The surface this binder covers is built mostly from short helices and the loops beside them. A strip of leucine, valine and aromatic side chains runs through it, bordered by arginines, acidic residues and a serine. It belongs to a GCN5-related N-acetyltransferase from Hyphomicrobiales, and the binder is a helical miniprotein of 81 residues. Nothing here was measured experimentally: the structures and the effects on binding are all computational predictions.

Target sequence: MSIEEGAVIRRLSVEDVDVFRRIRLEALSYEPLSFASVFDDWVHLSDREWRQHLDQAVFVAFLSGQPVGMMGLRFARARKMAHRATLVSVYVRKGERGRGIAADLLHEVAEHARDHGVLQLELAVNAENSAAIRFYQRHSFVEVGRIPNGFLGHGAENDELIMVLRLK

Starting binder: SLEELKEFIYYLINYLRFYRIYGAEKAKKEVKDYIKKFNEEQRELFKEFVELLKNLNEDEAQEVFLILIDIYFKLLDKEEQ

Backbone model:
Amino acid sequence: MSIEEGAVIRRLSVEDVDVFRRIRLEALSYEPLSFASVFDDWVHLSDREWRQHLDQAVFVAFLSGQPVGMMGLRFARARKMAHRATLVSVYVRKGERGRGIAADLLHEVAEHARDHGVLQLELAVNAENSAAIRFYQRHSFVEVGRIPNGFLGHGAENDELIMVLRLK
Amino acid sequence: SLEELKEFIYYLINYLRFYRIYGAEKAKKEVKDYIKKFNEEQRELFKEFVELLKNLNEDEAQEVFLILIDIYFKLLDKEEQ
Repeated sequence: MSIEEGAVIRRLSVEDVDVFRRIRLEALSYEPLSFASVFDDWVHLSDREWRQHLDQAVFVAFLSGQPVGMMGLRFARARKMAHRATLVSVYVRKGERGRGIAADLLHEVAEHARDHGVLQLELAVNAENSAAIRFYQRHSFVEVGRIPNGFLGHGAENDELIMVLRLK
Repeated sequence: SLEELKEFIYYLINYLRFYRIYGAEKAKKEVKDYIKKFNEEQRELFKEFVELLKNLNEDEAQEVFLILIDIYFKLLDKEEQ
């Protein structure tokens, strides 16, 4: 490998609303098929509403101080499901892919999940998103279910794949 | 007004994000109802914005996107004060 510059990854706090808005709206603008939410669901939110979304754990990767990727973790609320968490808001800027940033984000999120007693990570992904599916499979996620027509995108219905990773 | 400026910035953001994915023709289509509401100054600024985008690479377009997002939320924060 030629250059060793790596992304700096940290969890956002409520003080990081500006950072979160930038990367979240970027993701919704340029990868709309990757998310159930759309740009207009988020762009009109107040500062308080943006801060409320940071109650979930949101990790951001920075290159040279610029946010270039994110990955969020939503814990189950019910006591009998407290060992489960959902991976959400997964995004890496197109020009920064292939540098291991998504893998580094996943490592940090999984460590955080383990520290909070999580034994299983779960996600839903559009069945047409082959690159994301291959990424998750390389990191030991397995498909456990499929919801036919569970995802609307650009005037079409797509299947939604449910994938899980058992944390050790 | 502050609201009018905020809405104009929102239209620029929408044009830019559709332009980056689909190109100028589709981007103009996606915002055409908003363009109808532009005053003369806004129409001239919008034309200049469109010409600017034609000369930007992906990194430069990304920087413009982030600048517009920052401006939009500064305007939104002022309305809430």

The starting binder met the target with its first and fourth helices. From helix 1, Y10 hydrogen-bonded to target D40, I13 and R17 lay against target F39, and R20 and I21 touched target Y30. From helix 4, F65, I69 and F73 gathered around target L25, while D70 formed a salt bridge with target R22. A script chose the changes, and each variant was built from the running best and compared with it.

The first variant, L66N in helix 4, ranked better. Both the leucine and the asparagine rested against target R22, so no new contact explains the gain. A small polar amide may simply suit the neighborhood of a charged arginine better than a hydrocarbon does. N66 was carried forward.

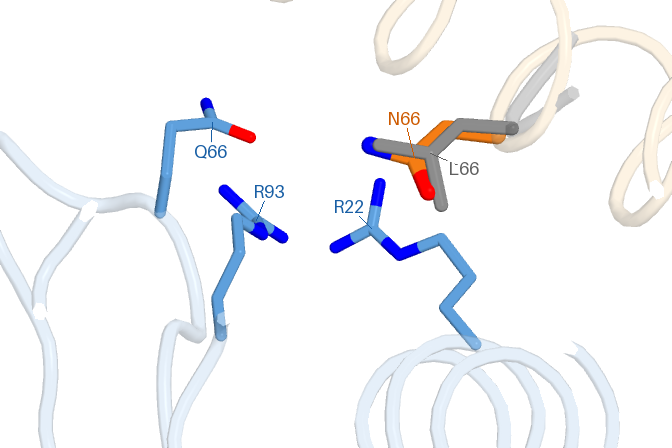
L66N beside target R22, Q66 and R93, with the old side chain in gray, the new one in orange and target residues in blue. Only one of the repeated predictions is pictured each time, with dashes for its possible hydrogen bonds; a bond that most other predictions lack is treated as absent in the text.

With I69M, a turn further along the helix, predicted binding was far weaker. The isoleucine had sat against target R22 and L25, and with methionine the binder could no longer be placed reliably on the target. Both residues are hydrophobic, which suggests that shape mattered: isoleucine is compact and branched, whereas methionine is long and flexible. I69 stayed.

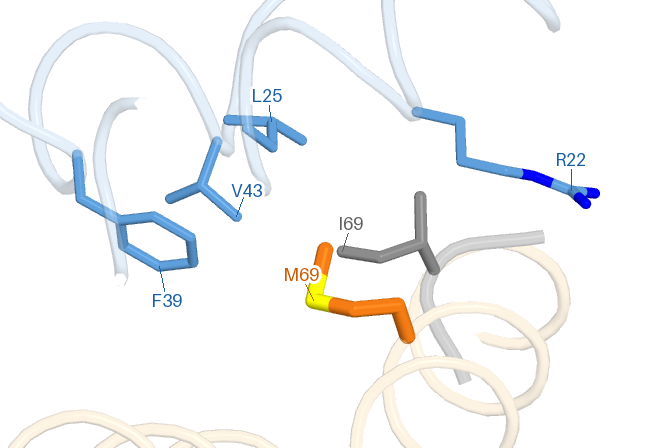
I69M with target R22, L25, F39 and V43.

Predicted affinity rose with I21N in helix 1. The asparagine preserved the isoleucine's contact with target Y30 and added a hydrogen bond to the backbone of target S29. An isoleucine side chain cannot satisfy a polar backbone group, so that bond is a plausible source of the gain. This variant became the running best.

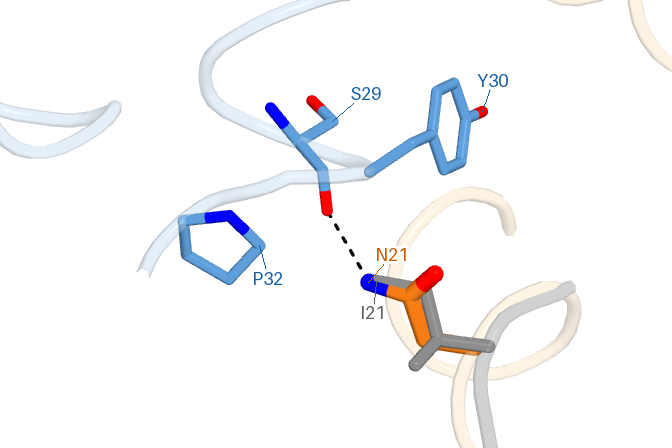
I21N with target S29, Y30 and P32.

F65Y, in helix 4, ranked far worse and was dropped. The phenylalanine had nestled among target L25, E26, S29 and Y30, but the tyrosine variant gave no dependable model of the complex. Tyrosine differs only by a hydroxyl at the ring's tip, and there may have been neither room nor a hydrogen-bonding partner for it.

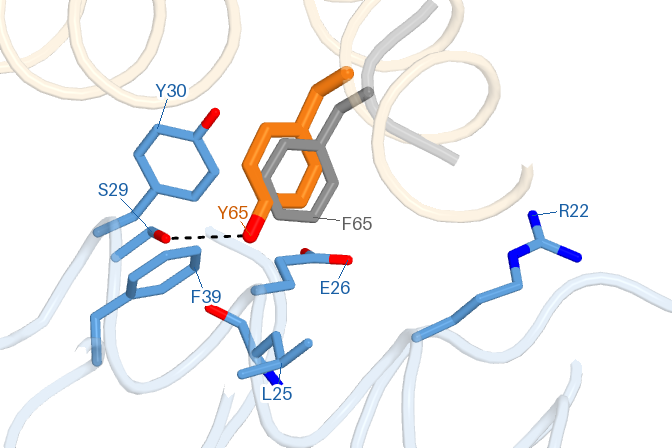
F65Y with target R22, L25, E26, S29, Y30 and F39.

Pairing K6R with F65H made predicted binding weaker. Binder position 6, in helix 1, had no lasting contact with the target in either form. H65 hydrogen-bonded to target S29 and still touched Y30, but gave up the phenylalanine's contacts with L25 and E26. Its neighbors shifted too, with binder R17 and N21 losing touch with target Y30. Reduced cover over L25 could be the cost, although the two changes were not separated. The pair was not kept.

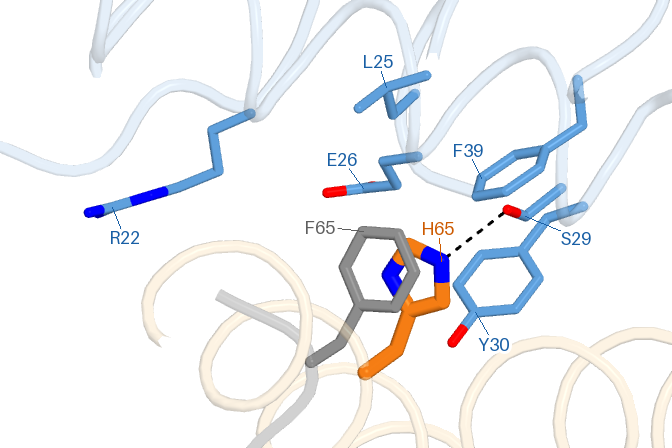
F65H with target R22, L25, E26, S29, Y30 and F39.

The next variant combined A61L and L76K, both in helix 4, and predicted affinity rose. Neither alanine nor leucine at 61 made a consistent target contact at this stage. L76 had only grazed target V43, H44 and L45, whereas K76 lay against H44 and hydrogen-bonded to its backbone, while binder Y72 lost its own bond to H44. A long side chain with a polar tip may suit this target loop, but L61 could also have contributed. Both changes were carried forward.

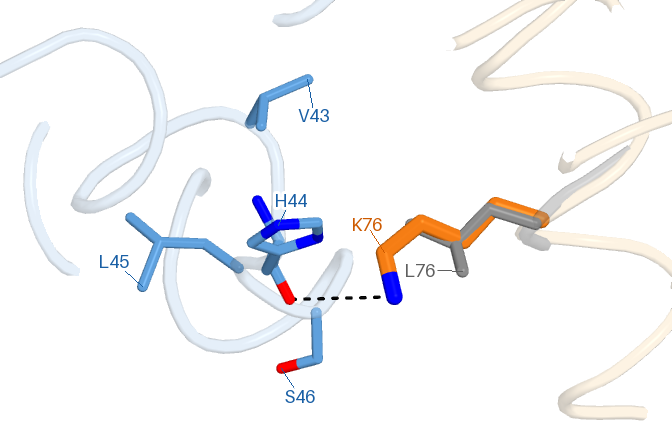
L76K with target V43, H44, L45 and S46.

D77E, near the end of helix 4, left predicted binding about the same. The longer glutamate reached target R21 to form a salt bridge, yet like the aspartate it remained near the negative charge of target D47. Salt bridges open to water often bring little net benefit, which may have been the case here. The running best kept D77.

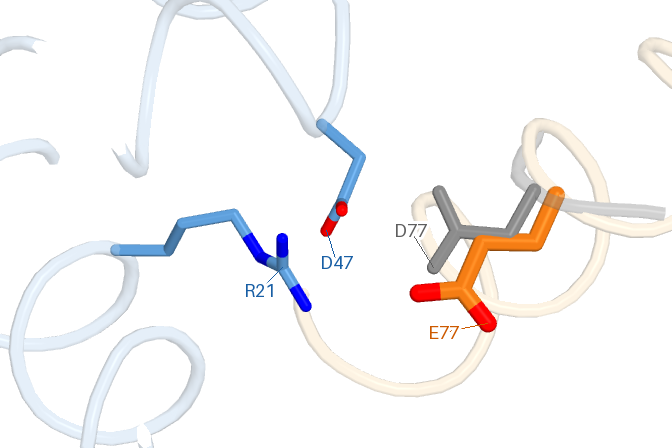
D77E with target R21 and D47.

A variant carrying R20V, D59E, Q62L and F65H ranked better. In helix 1, V20 still touched target Y30, without the arginine's hydrogen bond. In helix 4, position 59 made no persistent contact before or after. L62 lost the glutamine's hydrogen bond to target E26 but lay against E26, Y30 and R93, and its backbone hydrogen-bonded to Y30. H65 again traded contacts with target L25 and E26 for a bond to S29.

Elsewhere, binder N66 gained a hydrogen bond to target E26, binder E58 formed a salt bridge with target K94, and binder K76 lost its bond to the H44 backbone. F65H had now appeared in both a losing and a winning combination, so its value may depend on its neighbors, or the other changes may have outweighed a cost. No single change can take the credit, and all four entered the running best.

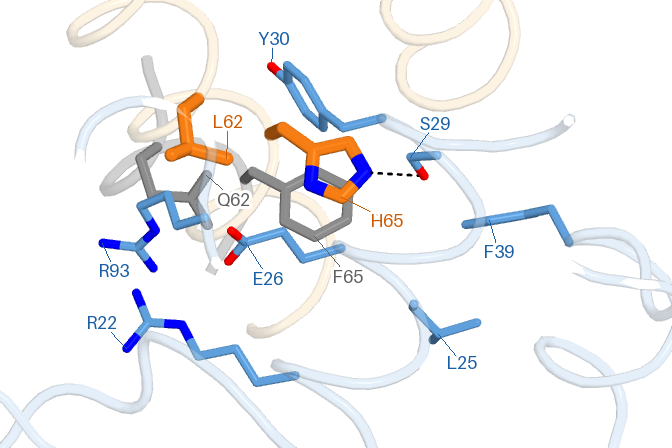
F65H and Q62L with target R22, L25, E26, S29, Y30, F39 and R93.

When Y10A, N21W, N66H and E80S were made together, predicted affinity fell sharply. A10 lost the tyrosine's hydrogen bond to target D40 and its contact with H44. W21 spread over target Y30, P32 and L33 but gave up the bond to the S29 backbone. H66 kept the asparagine's contacts, and S80, at the end of helix 4, lost only a glancing approach to target S46 and D47. The helix 1 changes are the likeliest culprits, though neither was tested alone. None of the four was kept.

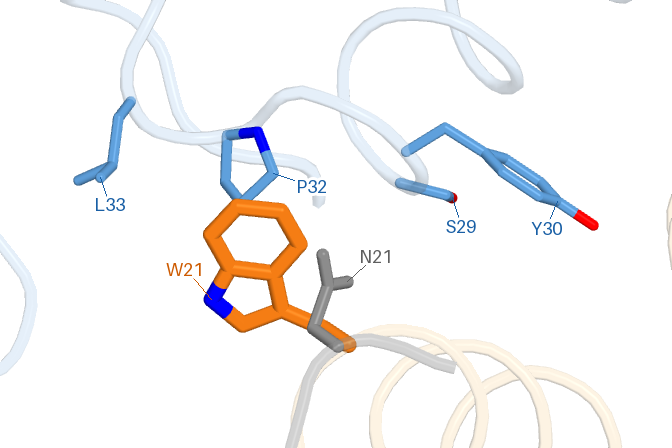
N21W with target S29, Y30, P32 and L33.

L62A made predicted binding weaker. The alanine retained the backbone hydrogen bond to target Y30 and the contact with R93, but no longer nestled against E26 and Y30. This suggests that the leucine's nonpolar bulk was useful in its own right, beyond the bond made by its backbone. L62 stayed.

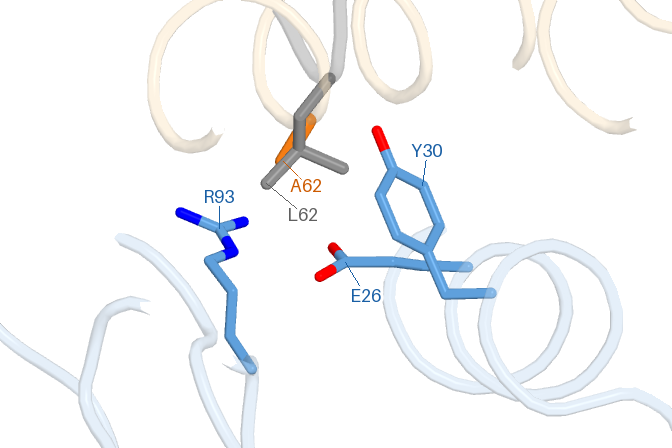
L62A with target E26, Y30 and R93.

F38M, in a binder loop, ranked about the same. Neither side chain made lasting contact with the target, which fits the neutral result, and the change was not adopted.

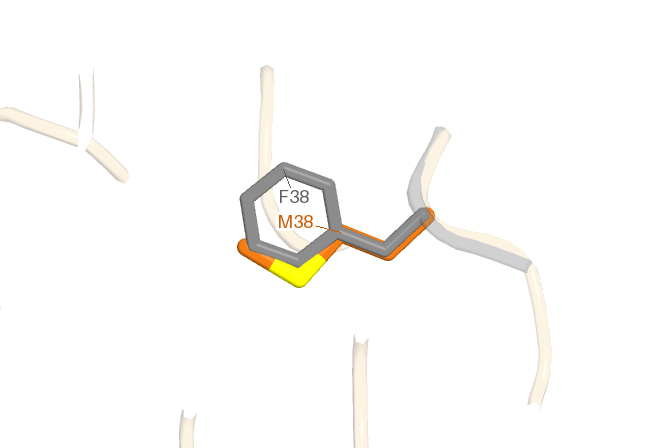
F38M, with no target residue near enough to be drawn.

With V31T in binder helix 2, predicted affinity was essentially unchanged. Threonine is a polar residue of much the same shape as valine, and neither engaged the target. The running best kept V31.

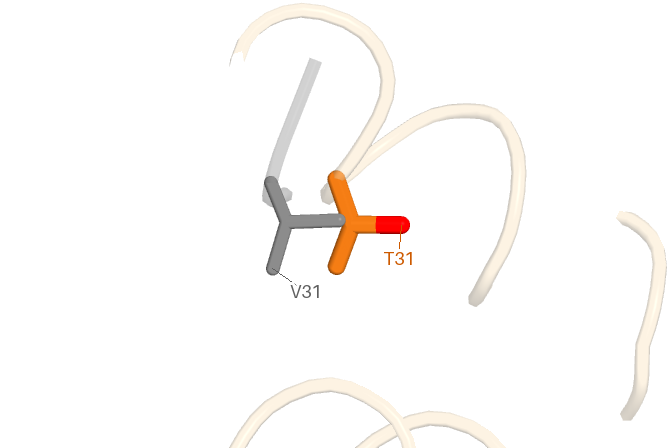
V31T, with no target residue close enough to show.

E58I, near the start of helix 4, ranked worse. The glutamate had formed a salt bridge with target K94, while the isoleucine merely brushed target Y30. The change seems to have removed a useful charge pair without supplying much hydrophobic contact in return, and E58 was retained.

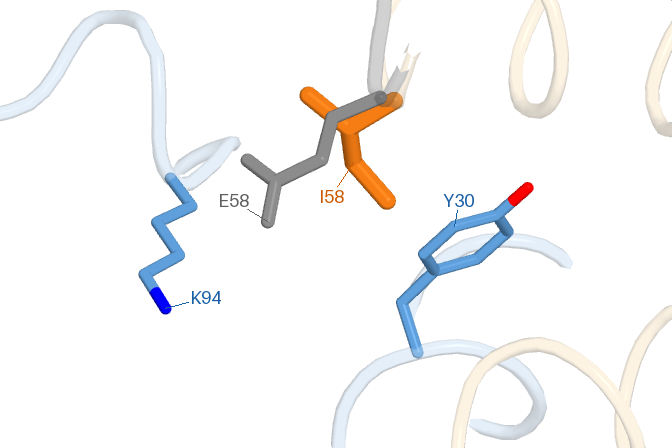
E58I with target Y30 and K94.

Predicted binding was far weaker with R17I and V20M together in helix 1. I17 touched target S29 and F39, as the arginine had, but M20 lost the valine's contact with Y30 and only skimmed S29. The effects reached helix 4, where N66 lost its bond to target E26, F73 its contact with target W50, and D77 its salt bridge with target R21, although K76 gained bonds to the target backbone. Such scattered differences suggest that the whole binder shifted, and either change could be responsible. Both were discarded.

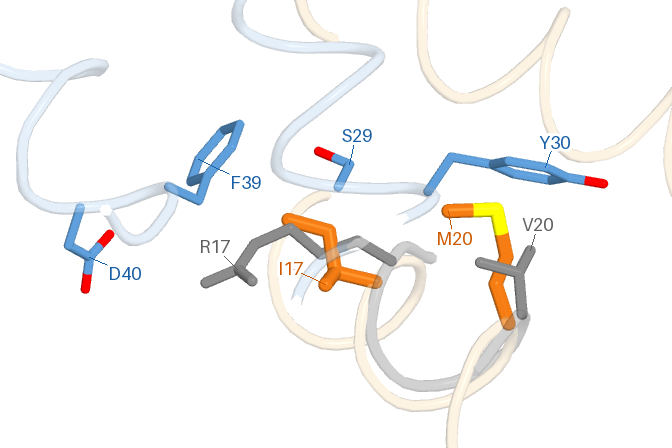
R17I and V20M with target S29, Y30, F39 and D40.

D77E came up again on the newer running best, and it ranked about the same. This time the aspartate already had the salt bridge to target R21, along with its closeness to D47, and the glutamate held neither. Since gaining the bridge earlier and losing it now were both neutral, it probably contributed little on balance. D77 remained.

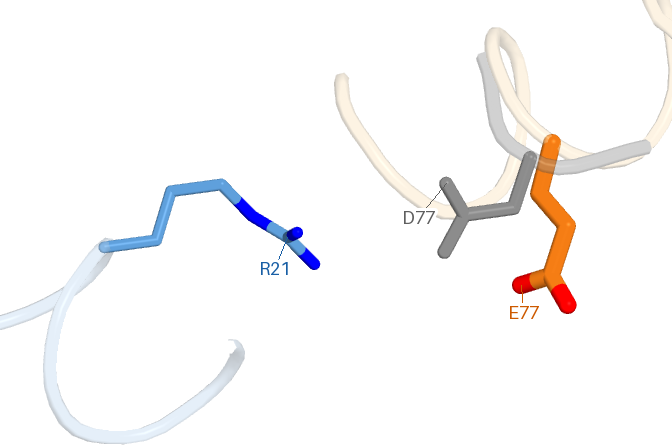
D77E with target R21.

Predicted affinity fell with F73H in helix 4. The phenylalanine had rested against target R21, L25, V43 and W50, and the histidine kept only R21. New hydrogen bonds from binder Y72 and K76 to the target loop around H44 did not make up the difference. A smaller, polar ring appears to be a poor match for this hydrophobic patch, and F73 stayed.

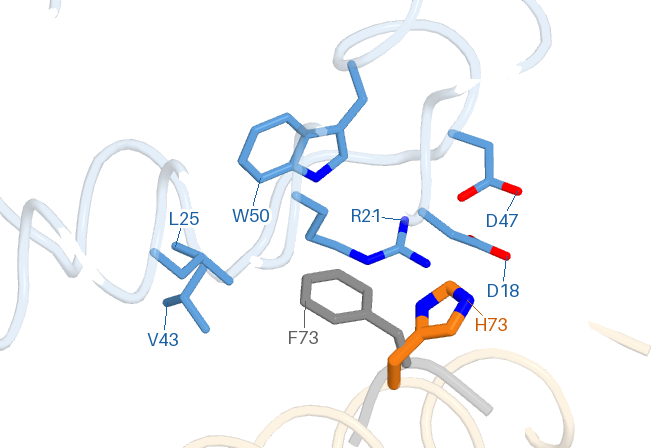
F73H with target D18, R21, L25, V43, D47 and W50.

The best design overall was the one produced by adding R20V, D59E, Q62L and F65H to the earlier L66N, I21N, A61L and L76K. It ranked far better than the starting binder, and its interface was predicted with confidence.

Final binder: SLEELKEFIYYLINYLRFYVNYGAEKAKKEVKDYIKKFNEEQRELFKEFVELLKNLNEEELLEVHNILIDIYFKLKDKEEQ

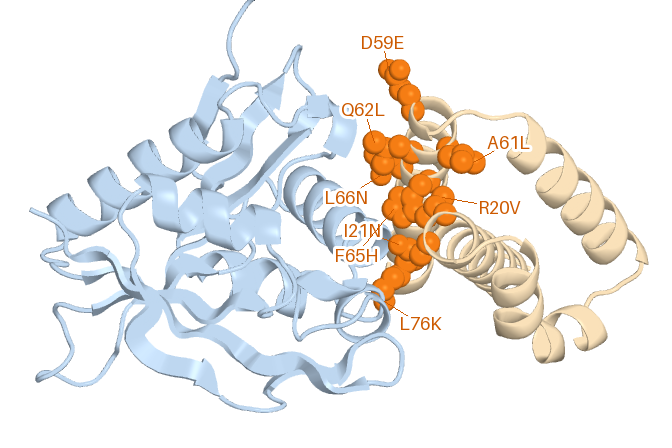
The whole final complex, with the target in pale blue, the binder in pale orange and the side chains that differ from the start as orange spheres.

Against this target, the predictions favor a closely fitted hydrophobic center. On binder helix 4, that means a branched isoleucine at 69 against target L25 and F39, a phenylalanine at 73 against target L25, V43 and W50, and a leucine-sized side chain at 62 against target E26 and Y30. Binder position 65 accommodated phenylalanine or, in suitable company, histidine.

Around that center, they favor polar side chains matched to the target: asparagine at binder 21 for the S29 backbone, asparagine at binder 66 beside R22 and E26, and glutamate at binder 58 for K94. Binder Y10, R17, V20 and K76 also belong to the favored interface, though the evidence for them comes only from combined changes. Binder I13, D70 and Y72 make contacts but were never varied, and the substitutions tried at binder 31, 38 and 77 made little difference.

The predictions argue against shrinking binder 62 to alanine, placing a polar ring at 73, or trading the charge at 58 for a hydrophobic side chain. Among single changes, they weigh most heavily against methionine at 69 and tyrosine at 65, both of which look conservative on paper. Near target L25, similar chemistry appears not to be enough unless the shape also fits.